# Tuning an antibody against a bacterial ABM domain

The antibody covers a patch of an ABM domain-containing protein from Pseudomonadota. At its center is a helical stretch rich in charged and polar side chains, bordered by the target's N-terminus on one side and a strand on the other. Every structure here is a computer model, and every verdict on binding is predicted rather than measured.

Target sequence: MPKLAIIATIDVAPGTRDKVLPLLMAHRTRSLKDEPGTLEFNVLVPRDDAAKLLLHEVYQDEAAFEAHRNAPSIAQFRKESAEFGVKVAGTWCTPAE

Starting antibody Fv: VH: QVQLVQSGAEVKKPGSSVKVSCKASGYTFTSYTMHWVRQAPGQGLEWMGWINPGNGDAQYNEKFKGRVTITADKSTSTAYMELSSLRSEDTAVYYCARSERGLLYWGQGTTVTVSS VL: DIQMTQSPSSLSASVGDRVTITCKASQNINNELAWYQQKPGKAPKSLISSASTLQSGVPSRFSGSGSGTDFTLTISSLQPEDFATYFCQQDYQAPYTFGQGTKVEIK

The two are predicted to dock like this:
Amino acid sequence: MPKLAIIATIDVAPGTRDKVLPLLMAHRTRSLKDEPGTLEFNVLVPRDDAAKLLLHEVYQDEAAFEAHRNAPSIAQFRKESAEFGVKVAGTWCTPAE
Amino acid sequence: QVQLVQSGAEVKKPGSSVKVSCKASGYTFTSYTMHWVRQAPGQGLEWMGWINPGNGDAQYNEKFKGRVTITADKSTSTAYMELSSLRSEDTAVYYCARSERGLLYWGQGTTVTVSS
Amino acid sequence: DIQMTQSPSSLSASVGDRVTITCKASQNINNELAWYQQKPGKAPKSLISSASTLQSGVPSRFSGSGSGTDFTLTISSLQPEDFATYFCQQDYQAPYTFGQGTKVEIK
């Protein structure tokens, strides 16, 4: 079965990236520890846009991604980051290989 | 090609249970979640829950908690939805649907009629 | 639960008209919204995912837009086969709720 990759852009309210980044890194740590089908979760900090963060995520399959979207970790991140205007847009990809 | 073929129409009395089957083919059954959605006559669509057929984990709409059970049989690539303690308000068409990339791909529907 | 409110609930239009249907979420759902078409007696058919991504085989006269809480389905030139009820659904957070539907009647 081909893995599922997500490339995501996270927009944050101006001046809040320093507060969102630690919350996102904690979410990453929890997801990789607790979710067997979450295979990779890479957080990238754009050099030219202080109001954005980028994600590269890899899941075992579509069902694993659905499990991630319903897991306690993303719920916690959404609650913790609500005040910072976080908006996420993702692109569904098949890893080339 | 992807196919979801559901069991036939059912007529039930209040207080009884119904179990609807959904046989999947044309894709890897265990790699996608299976959802159940119902539509009462002349009404909108209501999400009931989903199952991960690979490990049996299921999540339910709280509205149906305690009355709905969703299961899957990997050996036959068949998902099931059982609704208990039926009421007349449960009269609806019940759909199974495979989720892919944020979209549902629907079975043909199963009409369940609950009447005295 | 995330409430999805569609408007209008019904509309009548002529072949060739531009039709716009809106869907409003009670909270931010990013771009995680799908549109479905349902004809009488049939299962829903997928049209659009991720707010704007047209499903393969869907005519190019259908388009979607929006993010956050406000979303739009547009049919640029209505055809007789477009008589149907249209539903939005958020796929951001379970329960994955649907809008109430918009019935499009020709003429």

Heavy-chain residues carry the prefix H:, light-chain residues carry L:, and target residues have no prefix. Numbering runs sequentially along each chain rather than following an antibody scheme.

In the starting model, CDR-H1 lies across M1, D61, E62, A63 and E66, while H:W50 rests against E66 and N70. In CDR-H3, H:R101 reaches W92, and H:E100 sits near the similarly charged E62. CDR-L3 hydrogen-bonds to the helical residues E66, R69, N70 and R78, and CDR-L1 meets the strand from K87 to A89. Each variant is built from the current lead, initially this design, and compared with it.

## 1. H:G54R/H:D57N

The predicted effect of H:G54R/H:D57N, both in CDR-H2, is positive. Neither original residue has a lasting contact with the target. The new arginine reaches D61, in the loop just before the helix, and forms a salt bridge. H:N57 still makes no stable contact, although it removes a negative charge from a loop near an acidic part of the target. Either substitution could be responsible, since they arrive together. Both carry forward into the current lead.

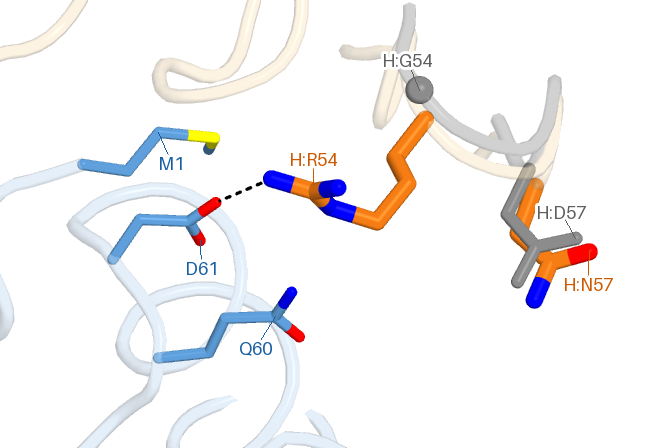
H:G54R/H:D57N near target M1, Q60 and D61, with old side chains in gray, new ones in orange and target residues in blue. These views use one predicted model apiece and draw its polar contacts as dashes; the text goes by what most predictions agree on, which may be fewer bonds.

## 2. H:T33K/L:N30S

With H:T33K/L:N30S, predicted affinity decreases sharply. In the lead, H:T33 of CDR-H1 fits against A63 and E66, while L:N30 of CDR-L1 lies against K87 and V88 and hydrogen-bonds to the V88 backbone. The variant cannot be placed reliably on the target, so there are no new contacts to interpret. Lysine may be too long for the threonine's place, and serine may be too short to reach the strand, but the pair does not separate these possibilities.

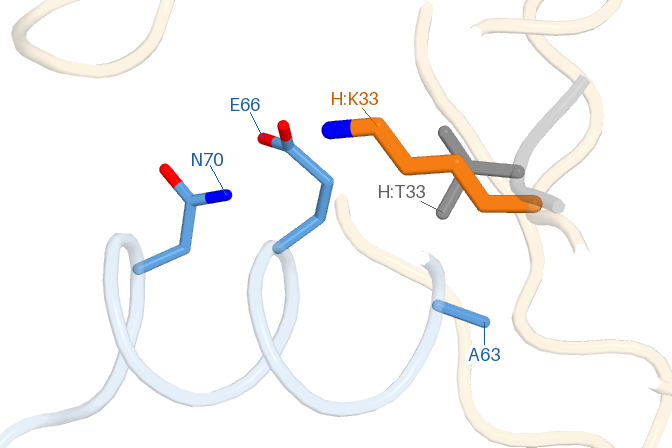
H:T33K beside target A63, E66 and N70.

## 3. L:N30T

L:N30T scores below the current lead. Threonine only grazes V88, giving up the asparagine's backbone hydrogen bond and its contact with K87. Elsewhere, H:S31 gains contact with M1 and H:R54 with Q60, while H:W50 loses E66. An exposed strand backbone needs a polar partner at the right distance and angle, and threonine's shorter, branched side chain probably cannot stand in for the amide.

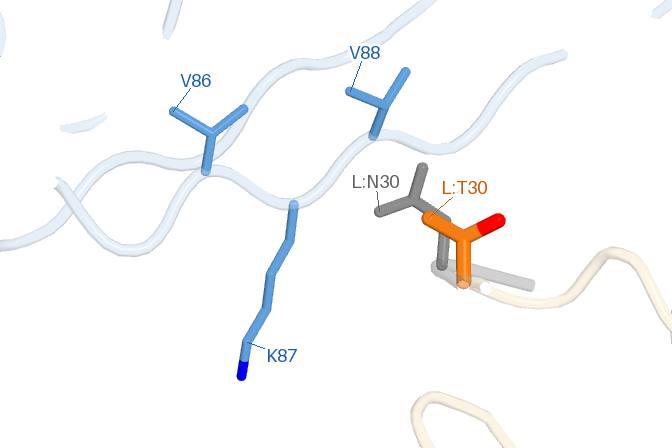
L:N30T next to target V86, K87 and V88.

## 4. L:N30R

L:N30R is expected to reduce affinity greatly. The model no longer settles on a dependable binding arrangement, leaving the fate of the asparagine's strand contacts unknown. Arginine can donate hydrogen bonds, but it is much longer and brings positive charge close to K87. A mismatch in both reach and charge is a plausible cause.

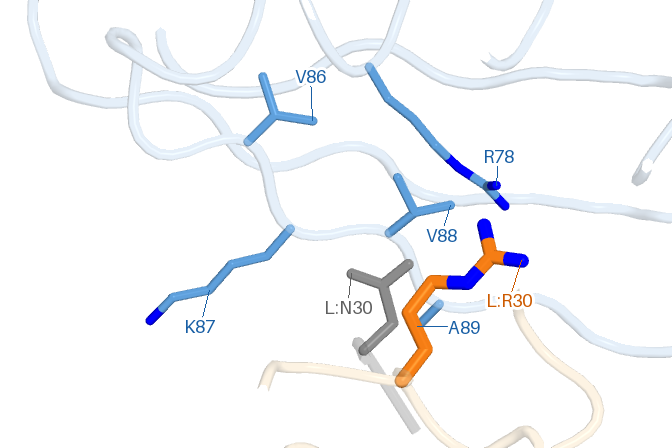
L:N30R among target R78, V86, K87, V88 and A89.

## 5. H:R101V

The predicted effect of H:R101V is strongly negative. This CDR-H3 arginine lies against W92 and hydrogen-bonds through its backbone to E62. With valine, no trustworthy complex emerges. Arginine offers a long side chain that can rest on an aromatic ring, plus a positive charge beside the acidic H:E100 and E62. Valine supplies neither, which may explain the size of the drop.

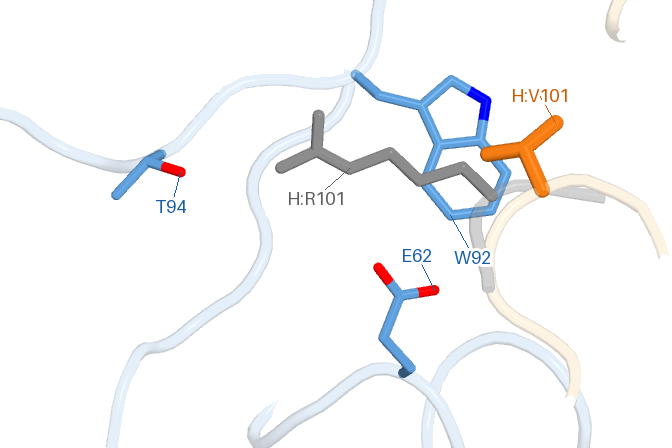
H:R101V laid onto the earlier design's pose, with target E62, W92 and T94.

## 6. L:D91F

Predicted affinity increases with L:D91F. This CDR-L3 position hydrogen-bonds to R69 through its backbone both before and after the substitution. Phenylalanine gains no clear contact, and L:N30 loses its contact with K87, so the contacts do not explain the improvement. One possibility is that a nonpolar residue is easier to accommodate here than aspartate, whose charge is costly to shield from water. L:F91 joins the current lead.

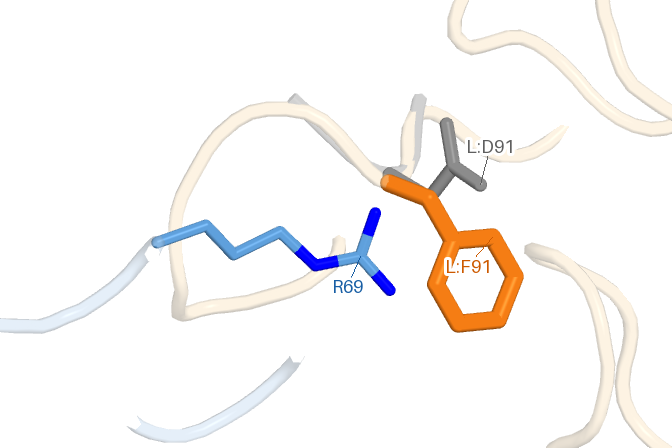
L:D91F beside target R69.

## 7. L:E32V

L:E32V scores far below the current lead. In the lead, this CDR-L1 glutamate forms a salt bridge with R69 on the target helix. Valine cannot pair with that charge, and the variant's position on the target becomes uncertain. The result suggests that R69 needs its acidic partner, even though the antibody can do without the aspartate at light-chain position 91.

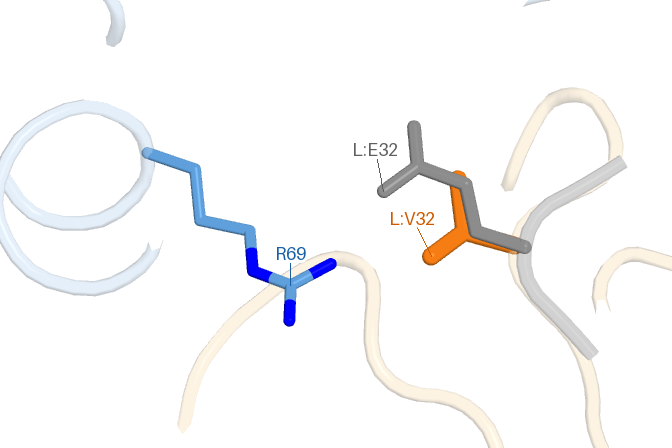
L:E32V superimposed on the earlier design's pose, with target R69.

## 8. H:H35R

H:H35R is expected to reduce affinity. The histidine, at the end of CDR-H1, makes only a glancing contact with E66. Arginine turns that into a salt bridge, while H:T28 loses its contact with M1. E66 is already surrounded by H:T33, H:W50 and L:Y96, so a longer side chain may crowd the site and shift the heavy chain. A new charge pair does not guarantee a better prediction.

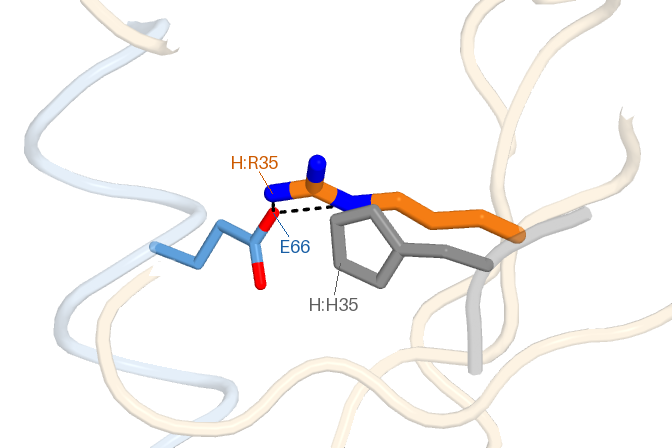
H:H35R next to target E66.

## 9. H:R54Y/L:Y96W

For H:R54Y/L:Y96W, predicted affinity decreases steeply. H:Y54 gives up the salt bridge to D61 and merely brushes Q60. In CDR-L3, L:W96 still lies against E66 but lacks the tyrosine's hydrogen bonds to E66 and N70. The disturbance spreads: L:N30 loses its packing and hydrogen bond at V88, and L:Y92 loses its backbone hydrogen bond to R78. The light chain appears to sit differently, though neither substitution alone can be assigned the loss.

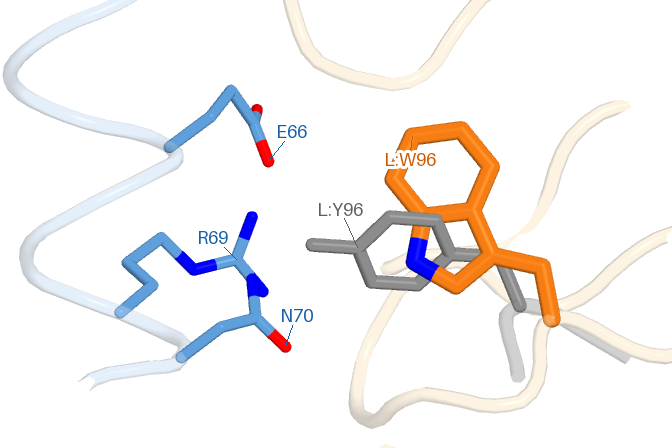
L:Y96W with target E66, R69 and N70.

## 10. H:R101Y

H:R101Y has a negative predicted effect. Tyrosine keeps the contact with W92, but the backbone hydrogen bond to E62 disappears. Covering the tryptophan therefore seems to be only part of this position's job. Arginine's charge or flexibility may also help hold CDR-H3 where its backbone can meet E62.

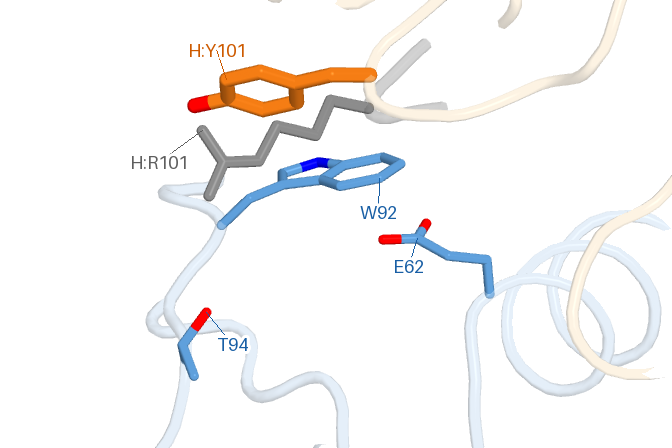
H:R101Y near target E62, W92 and T94.

## 11. L:F91W

L:F91W leaves predicted affinity essentially unchanged. The backbone hydrogen bond to R69 persists, and L:N30 regains its contact with K87. The larger ring seems to be tolerated without finding anything more to grip, so the current lead keeps phenylalanine.

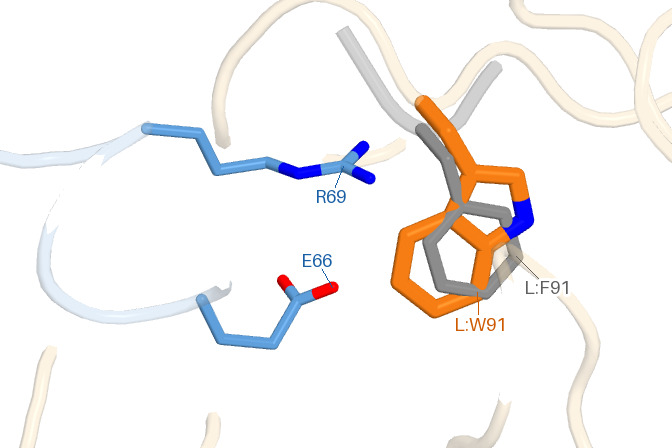
L:F91W beside target E66 and R69.

## 12. H:R54G

H:R54G, which restores the starting glycine, scores about level with the current lead. The salt bridge to D61 vanishes, and glycine makes no lasting contact in its place. That bridge evidently adds little to the prediction in this background, perhaps because water competes well for charges at the interface's edge.

This puts variant 1 in a different light. H:D57N may have contributed more than its lack of contacts suggests, although it is never tried alone on the starting design. The lead retains H:R54.

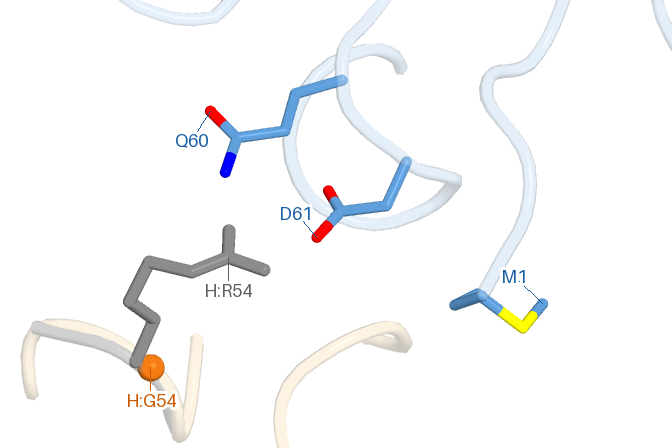
H:R54G near target M1, Q60 and D61.

## 13. L:F91V

The predicted effect of L:F91V is neutral. Like tryptophan, valine preserves the backbone hydrogen bond to R69, and the contact between L:N30 and K87 returns. Nonpolar side chains of very different sizes thus perform alike here. The gain in variant 6 more likely comes from replacing aspartate with something nonpolar than from a specific aromatic fit. L:F91 stays.

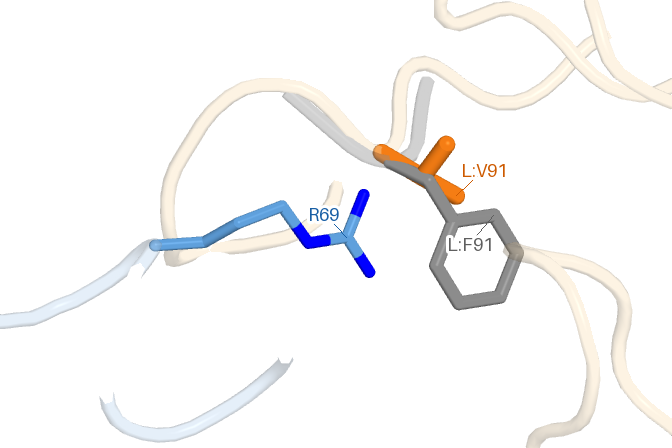
L:F91V next to target R69.

## 14. H:H35Y

Predicted affinity decreases with H:H35Y. Where histidine only skims E66, tyrosine presses against it and forms a hydrogen bond. H:E100 also gains contact with E62, and H:R101 with F65. However, H:W50 loses its contact with E66, L:Y96 loses its hydrogen bond to that residue, and the H:R101 backbone no longer bonds to E62. As with arginine, a larger residue here seems to engage E66 at the expense of the existing arrangement.

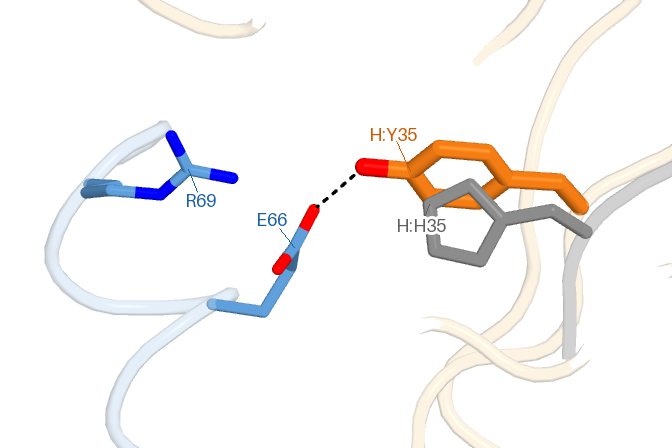
H:H35Y with target E66 and R69.

## 15. H:Y32N/L:Y96W

H:Y32N/L:Y96W scores below the current lead. In CDR-H1, the tyrosine's packing against E62 gives way to a hydrogen bond from asparagine. L:W96 again touches E66 without hydrogen-bonding to it or to N70. L:Y92 loses its side-chain hydrogen bond to R78 and gains a backbone bond to R69. H:W50 picks up A67, H:R54 picks up Q60, and H:E100 is no longer close to the like-charged E62.

These apparent gains do not offset the losses. Both variants containing L:Y96W fall short, which suggests that the tyrosine hydroxyl matters, but each includes another substitution.

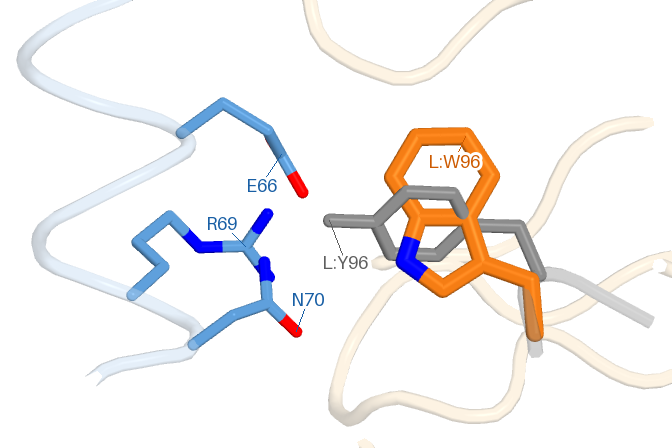
L:Y96W alongside target E66, R69 and N70.

## 16. L:N30W

L:N30W is expected to reduce affinity. Despite its size, tryptophan makes only faint contact with V86, K87 and V88, and the hydrogen bond to the V88 backbone is gone. H:W50 gains contact with A67 and H:R54 with Q60, without making up the difference. Branched, charged and aromatic replacements all do worse here, pointing to a preference for asparagine's compact amide.

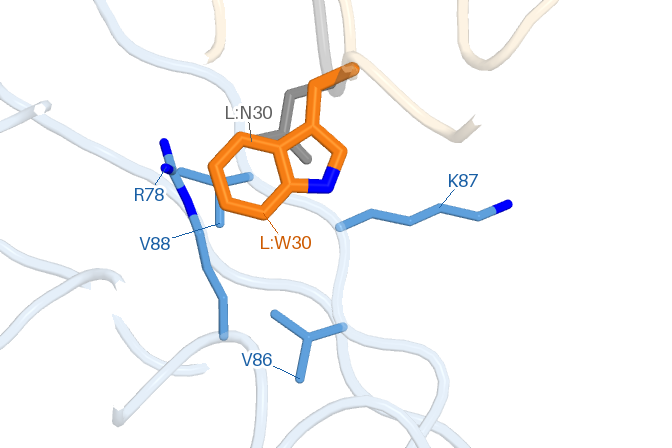
L:N30W among target R78, V86, K87 and V88.

## 17. H:R101L

The predicted effect of H:R101L is negative. Like tyrosine, leucine rests against W92 but loses the backbone hydrogen bond to E62. Both do less harm than valine, consistent with enough reach to cover W92 preserving part of the interaction. Of the residues tried, only arginine maintains both the packing and the hydrogen bond.

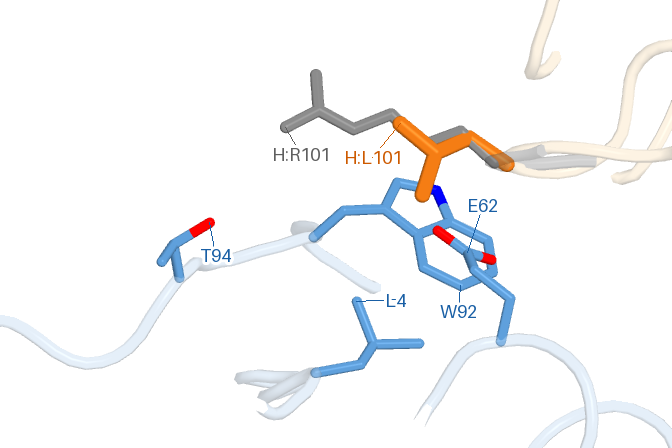
H:R101L near target L4, E62, W92 and T94.

## 18. L:N31R

L:N31R is expected to enhance affinity. In the lead, this CDR-L1 asparagine lightly touches V88, A89 and G90. Arginine also stays at the fringe, brushing V88 and A89, while the neighboring L:N30 regains its contact with K87. That contact also returns in variants 11 and 13 without benefit, so the contacts offer no clear explanation. The substitution is kept.

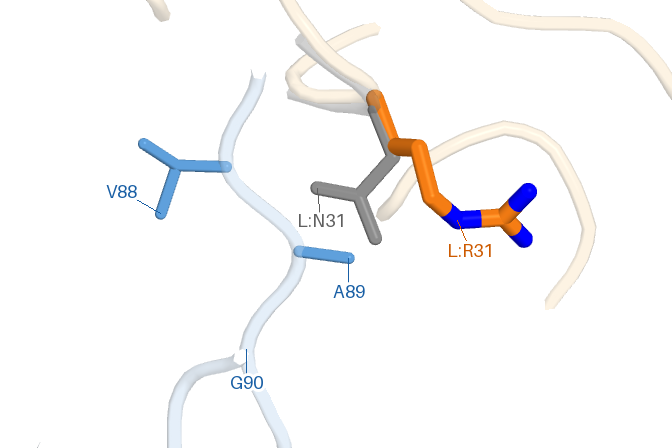
L:N31R beside target V88, A89 and G90.

## What this target wants from a binder

The best design is variant 18, which carries H:G54R/H:D57N/L:D91F/L:N31R. It scores far above the starting antibody, though its predicted interface has only moderate confidence.

Final sequence: VH: QVQLVQSGAEVKKPGSSVKVSCKASGYTFTSYTMHWVRQAPGQGLEWMGWINPRNGNAQYNEKFKGRVTITADKSTSTAYMELSSLRSEDTAVYYCARSERGLLYWGQGTTVTVSS VL: DIQMTQSPSSLSASVGDRVTITCKASQNINRELAWYQQKPGKAPKSLISSASTLQSGVPSRFSGSGSGTDFTLTISSLQPEDFATYFCQQFYQAPYTFGQGTKVEIK

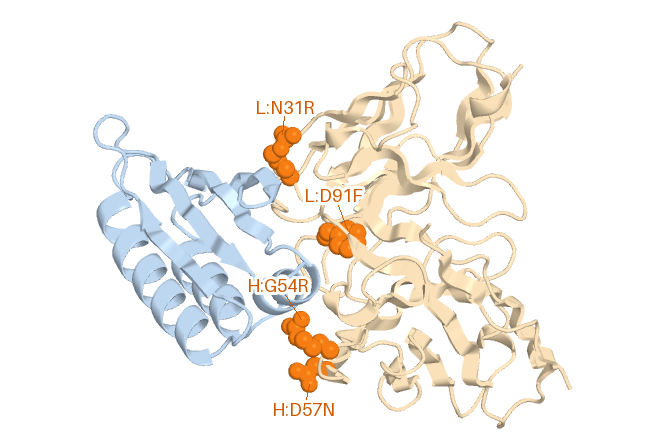
The whole final complex, with the target in pale blue, the antibody in pale orange and side chains that differ from the start as orange spheres.

The predictions favor preserving a few well-matched residues. Light-chain position 30 suits asparagine, which hydrogen-bonds to the V88 backbone, and position 32 suits an acidic partner for R69. Heavy-chain position 101 suits arginine, which spans W92 and E62. Around E66 and N70, the predictions favor the compact H:H35 and, less certainly, the hydroxyl of L:Y96. H:S31, H:T33, H:W50 and L:Y92 also support the modelled interface, although none is tested alone.

There is more freedom elsewhere. Light-chain position 91 favors a nonpolar side chain over aspartate, with little regard for size, and position 31 favors arginine over asparagine. In CDR-H2, the predictions support keeping H:N57, with either arginine or glycine at position 54.

They argue against crowding E66 with larger side chains, removing the charge that pairs with R69, and trading well-placed polar residues for hydrophobic bulk. On this surface, an added salt bridge or hydrogen bond is no assurance of higher predicted affinity, especially when it displaces contacts already in place.